Scientist: The target is a peptidase S26 domain-containing protein from rosids: MRAMMFWRNLEQIGLTAIDLRNMAFSLVKFSCCLHVTATYLVDPSVCRGPSMIPTIGPMTSFLLTERISPRFGKVERGDLVIVQSPENPRKFSCKRLLGLEGDSVTFLVDPKNSDKCETVVVPKGHVWVQGDNIYNSRDSRQLGPVPYGLLQAKVFWRLWPPGGFGPLGKI

The starting binder is a nanobody: EVQLVESGGGLVQAGESLRLSCAASGSISAIYRMGWYRQPPGKQREGVAAISYYGYITYAESVKGRFAISKANAKNTVYLQMNSLRPEDTAVYYCKVYDEYDDYWGQGTQVTVSS

Structure prediction before any mutation:
Amino acid sequence: MRAMMFWRNLEQIGLTAIDLRNMAFSLVKFSCCLHVTATYLVDPSVCRGPSMIPTIGPMTSFLLTERISPRFGKVERGDLVIVQSPENPRKFSCKRLLGLEGDSVTFLVDPKNSDKCETVVVPKGHVWVQGDNIYNSRDSRQLGPVPYGLLQAKVFWRLWPPGGFGPLGKI
Amino acid sequence: EVQLVESGGGLVQAGESLRLSCAASGSISAIYRMGWYRQPPGKQREGVAAISYYGYITYAESVKGRFAISKANAKNTVYLQMNSLRPEDTAVYYCKVYDEYDDYWGQGTQVTVSS
């Protein structure tokens, strides 16, 4: 009786060990997939400042971005994008894409002091980007249409702050 | 501190031309947009023409085809060539410059077009 229960327990430990090994291999495969995805497809990015209030707060936020959509021309109106600053190649900002080539975009010229609007047709090879904070953003309203090549990535997920964790992109 | 120096205003007859210039000097960062506004007598200030960092140009509908804006980036200077002037173009013309951080206004130059 005791000897047979002891051998049965060893057999169960052996089966558990095989299951644990299979789980470990699955975890390794999962981790390798995450590493490749994070290295080549998806990047964390840091965003701070007032230009995307209320969508992204003025304090530091950590975002996930992907480079595939801008490279293949797959960005759409309403996407959040990372745009390279024209005066500093190492400076980037998060803006909302509001116009693609050929689009008519209407915007407030001076939203603090007037409700006057202008309309622009986006020229070939350009996009129109604005911050969600219409009162405090330096964007296409001042720069004009921006060359498409300055779009570096599309934002799709917020990692931090924890209260905002989750999908981020289209309005 | 940023200073805008406007020049080229004056009195002309209808159909004649003027060229306005505005030079920005001082501790100005990268210029995002430069342009011209005007305030006709007894009216609100209105936009005339602007040129953006990448060379995108806008005109008010009333001046399209008659006025031409251009810039010299090396001098931080914007020009407004005003052709075929009309009496309704009479106004105080103001230069406006947008840099990375702030907006700046010139003191204005008077343009008077007699019939």

Every structure and binding outcome here is a prediction, with no measurement behind it.

The first step changes the binder by Y56->F + E100->D. Would it hold the target more firmly?

Colleague: No, the predicted hold is weaker. Neither version has a reliable pose, so contacts cannot say why. The start remains the reference, the best design so far, on which each step builds.

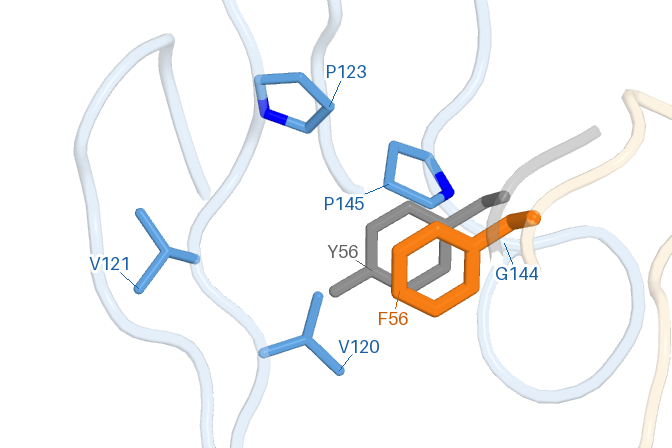
Y56->F near target V120, P123 and P145, with the old side chain gray, the new one orange and target residues blue. Throughout, dashed lines are the polar contacts of just the one model drawn; only those that persist from model to model count as bonds in the text.

Scientist: Would you expect S52->A + D99->W + Y101->W, in the CDR2 and CDR3 loops, to loosen the hold?

Colleague: Yes, it loosens in the prediction. Even with two large aromatics added, the binder finds no definite placement.

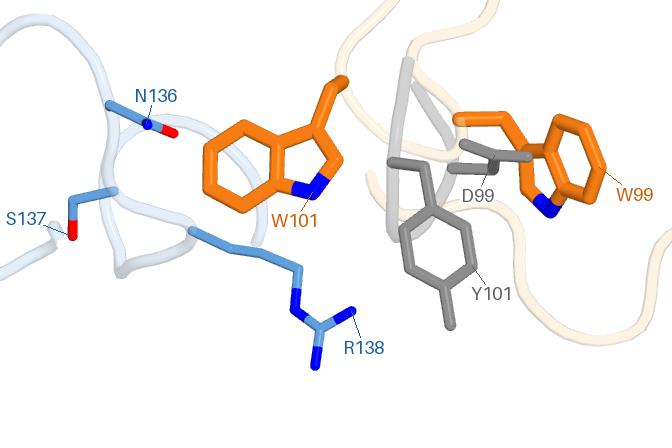
D99->W and Y101->W near target N136, S137 and R138.

Scientist: Is R33->Y + Y53->F, in CDR1 and CDR2, worse at binding than the reference?

Colleague: Yes, it is predicted to be worse, again without a dependable pose to explain it.

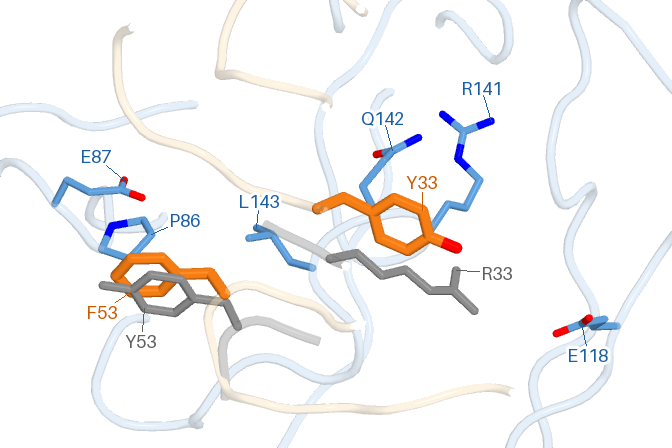
R33->Y and Y53->F near target P86, E118 and Q142.

Scientist: Explain whether E100->K + Y101->D, in CDR3, gains or loses affinity.

Colleague: It gains a great deal of predicted affinity and becomes the reference. A clear pose appears: binder K100 rests against target E87 and hydrogen-bonds through its backbone to target R138, which binder D101 only grazes. Swapping an acid for a base beside E87 may help, although the target's positive K91 is also close, and neither change is tested alone.

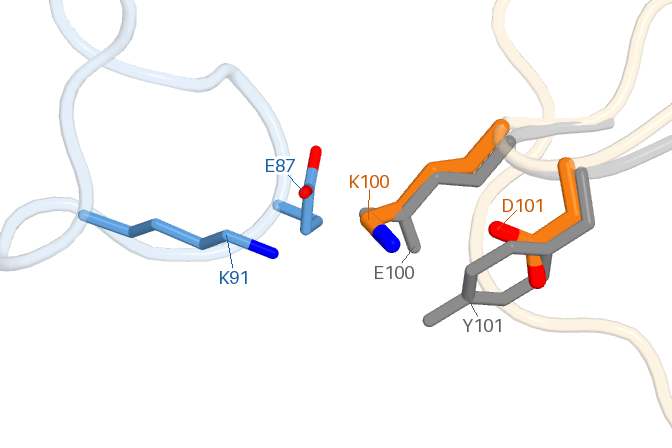
E100->K and Y101->D with target E87 and K91.

Scientist: Binder Y53 now touches target P86 and hydrogen-bonds to its backbone, while binder Y56 lies on target P123 and P145. Does Y53->S + Y56->F + D101->E lose or gain affinity?

Colleague: It loses heavily in the prediction, and the pose becomes uncertain. Aromatic rings stack well on prolines, so removing the ring at 53 may contribute.

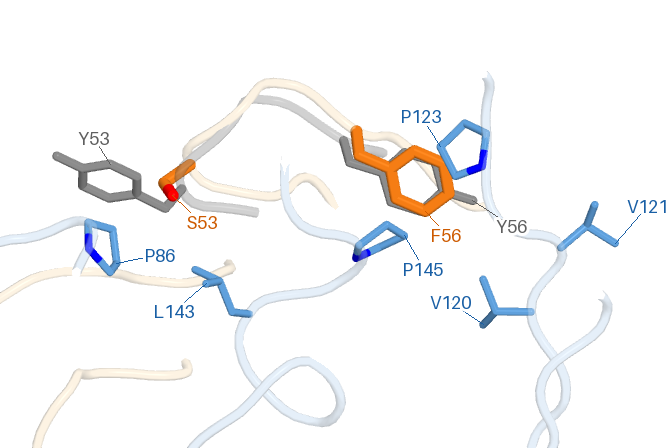
Y53->S and Y56->F near target P86, P123 and P145.

Scientist: Binder S52 grazes target L143, binder T58 has no steady partner, and binder D103 forms a salt bridge with target R138. Would S52->L + T58->N + D103->Y hold more firmly?

Colleague: Yes, the modelled hold is firmer, and this becomes the reference. L52 packs against target Q142, L143 and G144. N58 hydrogen-bonds to target E118 and the T119 backbone, while Y103 bonds to the target's V109 backbone and touches D110. Binder Y32 also shifts from target P86 to E87 and R138. The broader contact probably outweighs losing the salt bridge and the hydrogen bonds from binder R33 and Y53 to the target backbone at Q142 and P86.

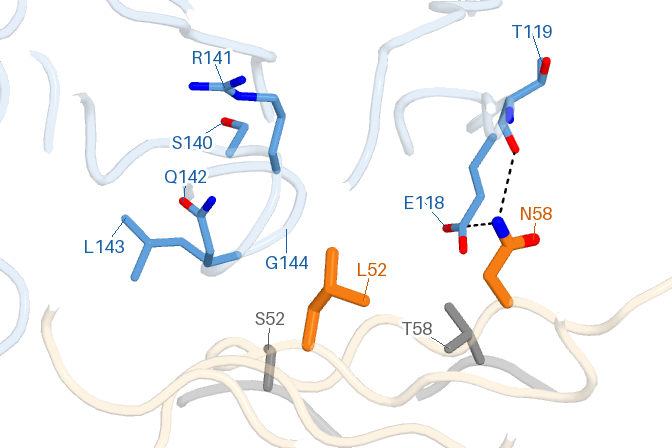
S52->L and T58->N near target E118, T119, Q142 and L143.

Scientist: Binder Y54 sits among target P86, L143, V146, P147 and L150, pairing backbones with L143. With N58 bonded to target E118 and T119, would you expect Y54->K + N58->R to loosen the hold?

Colleague: Yes, the predicted hold loosens sharply, leaving no trustworthy pose. Lysine's charge probably suits that nonpolar patch poorly, and arginine may be too long to reproduce asparagine's bonds.

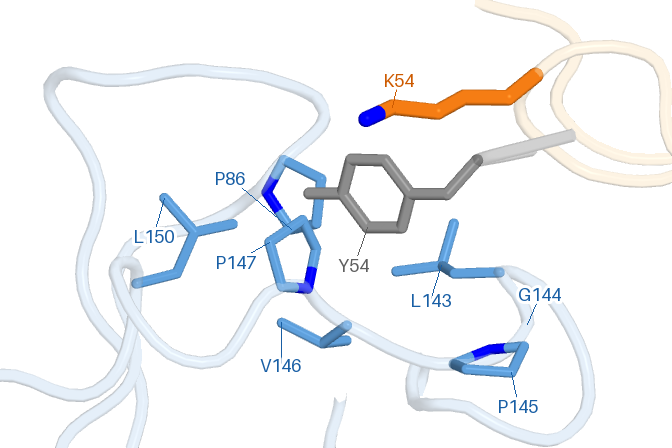
Y54->K near target P86, L143, V146 and P147.

Scientist: Binder Y32 hydrogen-bonds to target E87 and R138 and touches Q142 and L143. Binder Y53 lies against target P86 and L143, pairing backbones with Q142 and L143. Is Y32->W + Y53->L worse than the reference?

Colleague: Yes, far worse as computed, with no settled placement. Tryptophan may be too bulky at 32, or leucine a poor substitute for the flat ring at 53.

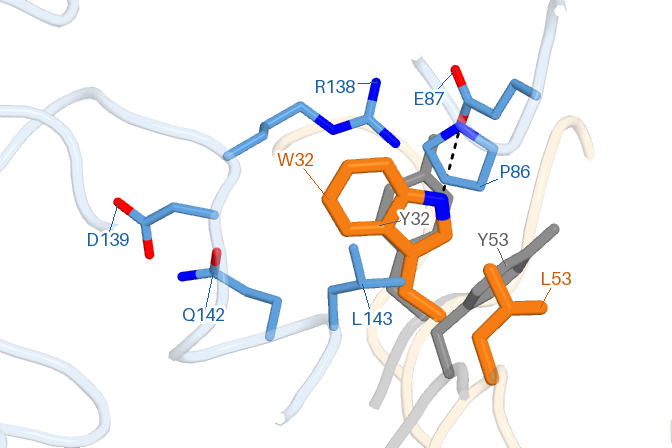
Y32->W and Y53->L near target P86, E87, R138 and L143.

Scientist: Binder L52 covers target Q142 to G144, and binder Y56 covers target V120, P123 and P145. Explain whether L52->H + Y56->F gains or loses affinity.

Colleague: It loses much of its predicted affinity. F56 keeps the same partners, but H52 lets go of target Q142, and binder Y53 and Y54 lose backbone bonds to target Q142 and L143, respectively. That suggests the more polar histidine unsettles the loop, though the missing hydroxyl at 56 could also matter.

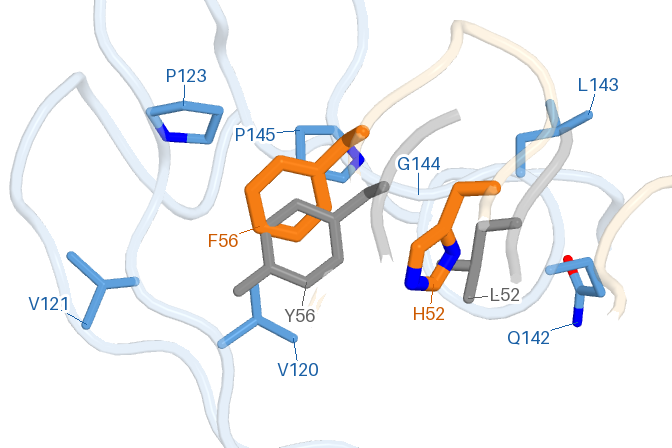
L52->H and Y56->F near target V120, P123, Q142 and L143.

Scientist: Y54 fills the nonpolar patch, and the backbone of binder K100 bonds to target R138. Tell me whether Y54->W + K100->D loses or gains affinity.

Colleague: The computed loss is large, and no reliable pose remains. Tryptophan is hydrophobic but may not fit the patch, and the charge reversal at 100 may share the blame.

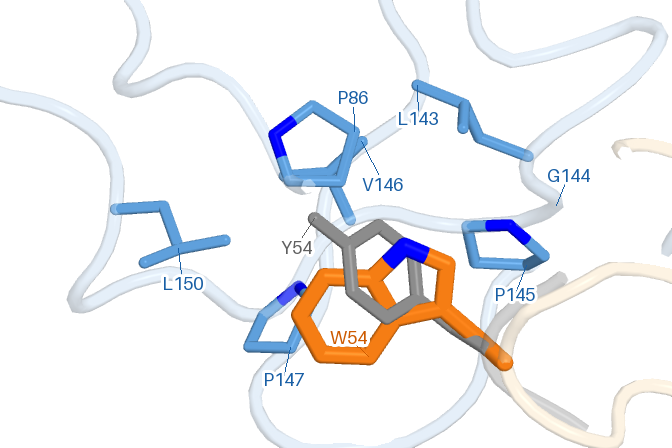
Y54->W, laid onto the reference's pose, near target P86, L143 and P147.

Scientist: At those same positions, would Y54->T + K100->E hold more firmly?

Colleague: No, much less firmly in the model. T54 keeps the backbone pairing with target L143 and adds a hydrogen bond there, and E100 gains a salt bridge to target R138. But the tyrosine's packing is gone, and these polar gains apparently cannot replace it.

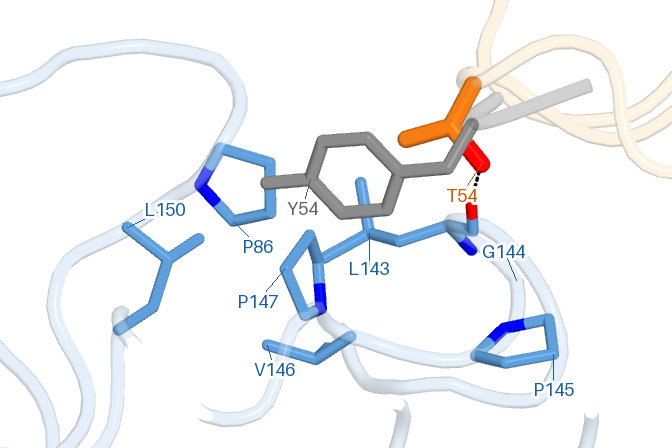
Y54->T near target L143, V146 and P147.

Scientist: Binder K96 forms a salt bridge with target D110, while Y53 and Y56 lie on the target's prolines. Would you expect Y53->W + Y56->Q + K96->A to loosen the hold?

Colleague: Yes, it is expected to loosen greatly, and the pose is unresolved. Enlarging one ring, removing another and deleting a charge pair could each hurt.

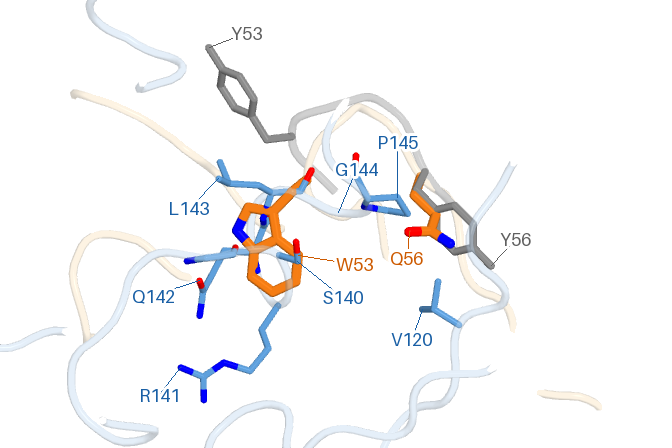
Y53->W and Y56->Q, laid onto the reference's pose, near target V120, Q142, L143 and P145.

Scientist: Binder Y98 leans on target Q142, and binder Y56 on target V120, P123 and P145. Is Y56->L + Y98->S worse than the reference?

Colleague: Yes, predicted binding is far worse, without a clear pose. Both changes remove a broad aromatic face, which plausibly costs packing.

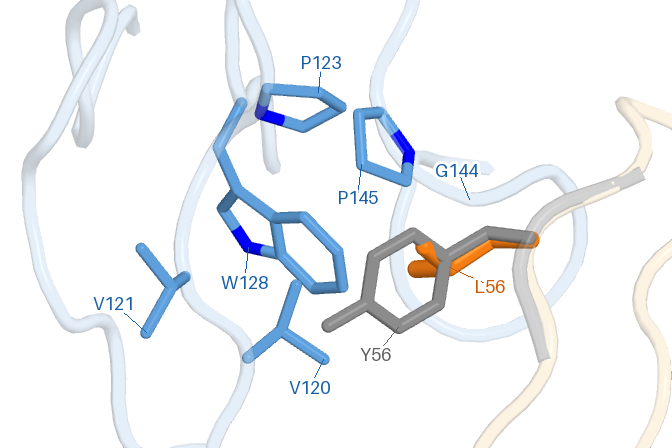
Y56->L, laid onto the reference's pose, near target V120, P123 and P145.

Scientist: Y54->S + Y98->D replaces the rings on the nonpolar patch and on target Q142. Does it gain or lose affinity?

Colleague: Computed affinity drops steeply, and the placement is uncertain. Serine is probably too small and polar for the patch, and aspartate offers little of tyrosine's surface.

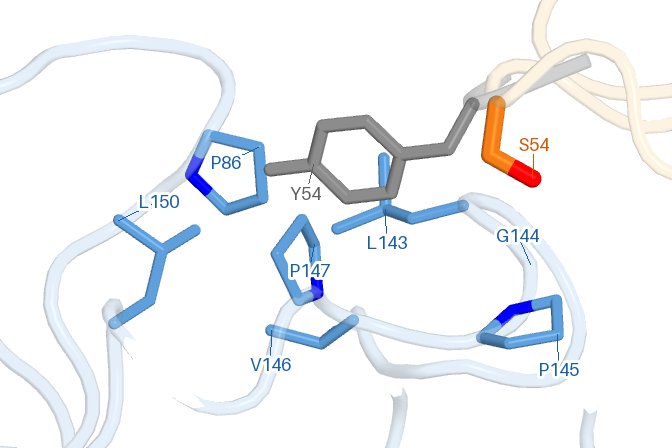
Y54->S near target P86, L143, V146 and L150.

Scientist: Binder L52 and Y54 both press on target L143. Tell me whether L52->S + Y54->N loses or gains affinity.

Colleague: It is predicted to lose by a wide margin. S52 only skims target Q142 to G144. N54 hydrogen-bonds to the target backbone at L143 and P145 and touches L143 and G144, but no longer reaches P86, V146, P147 or L150. Again, added hydrogen bonds seem not to repay lost nonpolar contact.

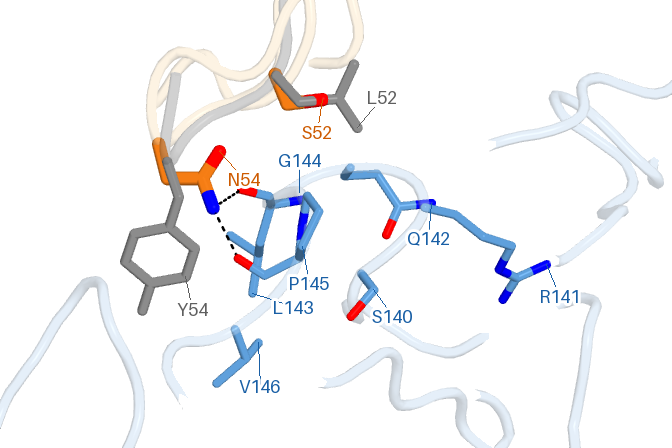
L52->S and Y54->N near target Q142, L143, G144 and P145.

Scientist: With binder Y32 bonded to target E87 and R138, and Y54 in the nonpolar patch, would Y32->L + Y54->M hold more firmly?

Colleague: Yes, the predicted hold is firmer, making this the reference. L32 gives up those hydrogen bonds but still packs against target E87, R138, Q142 and L143. M54 keeps the backbone pairing and all of the patch except target L150. Binder Y53 loses its backbone bond to target L143 but gains contact with E87, and binder Y103 settles onto target V109. Flexible, nonpolar methionine may mould itself to the patch, though either change could supply the gain.

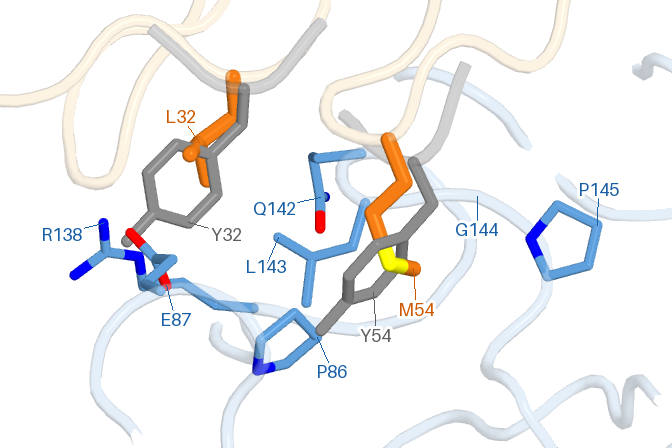
Y32->L and Y54->M near target P86, E87, R138 and L143.

Scientist: Binder A30 just brushes target E87 and R138, which L32 packs against, and binder Y98 still touches target Q142. Would you expect A30->N + L32->K + Y98->R to loosen the hold?

Colleague: Yes, the modelled hold loosens greatly, with no dependable pose. New positive charges near target R138 may be repelled, besides disturbing the packing around Q142.

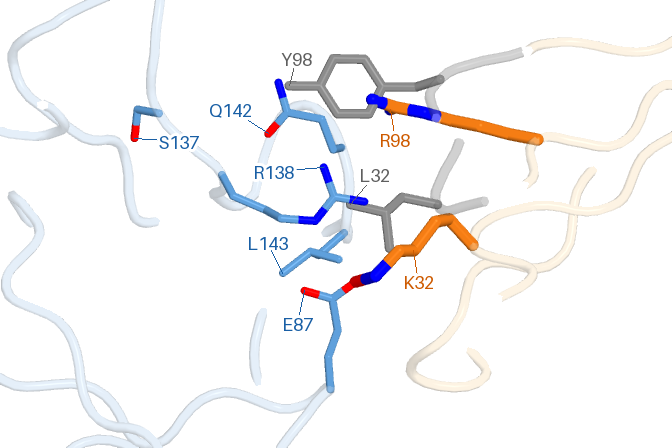
L32->K and Y98->R near target E87, R138 and Q142.

Scientist: Which design comes out best overall?

Colleague: The one carrying Y32->L + S52->L + Y54->M + T58->N + E100->K + Y101->D + D103->Y. It has a confidently modelled interface and is predicted to bind far better than the start.

Its sequence is: EVQLVESGGGLVQAGESLRLSCAASGSISAILRMGWYRQPPGKQREGVAAILYMGYINYAESVKGRFAISKANAKNTVYLQMNSLRPEDTAVYYCKVYDKDDYYWGQGTQVTVSS

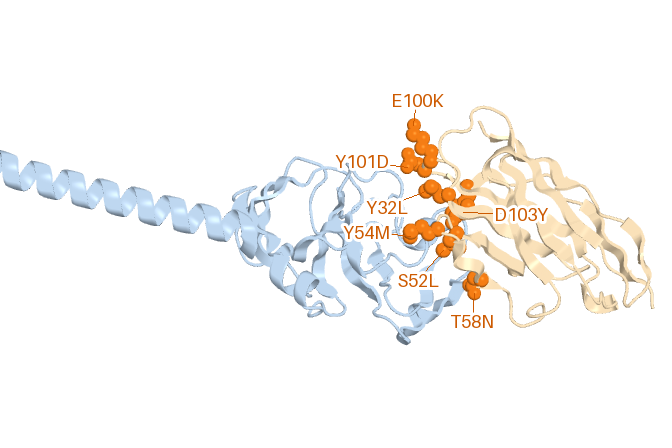
The whole final complex, with the target pale blue, the binder pale orange and side chains that differ from the start as orange spheres.

Scientist: What does this target want from a binder?

Colleague: The predictions favor hydrophobic packing around target L143, supplied by binder L32, L52, Y53 and M54, with the backbones of 53 and 54 bonded to target Q142 and L143. They also favor keeping tyrosine at binder 56, over target V120, P123 and P145, and at binder 98, against target Q142.

Around that core, they favor matched polar partners: binder R33 and N58 for target E118, binder K96 for target D110, and binder Y103 for the target's V109 backbone. Binder K100 and D101 arrive together with the first clear pose, though their final contacts, just a bond from the D101 backbone to target K112, do little to explain that.

The predictions disfavor small polar, charged or oversized side chains at binder 54, polar ones at 52, tryptophan or lysine at 32, and replacing the tyrosines at 53, 56 and 98. Every step combines changes, so each of these preferences is an inference.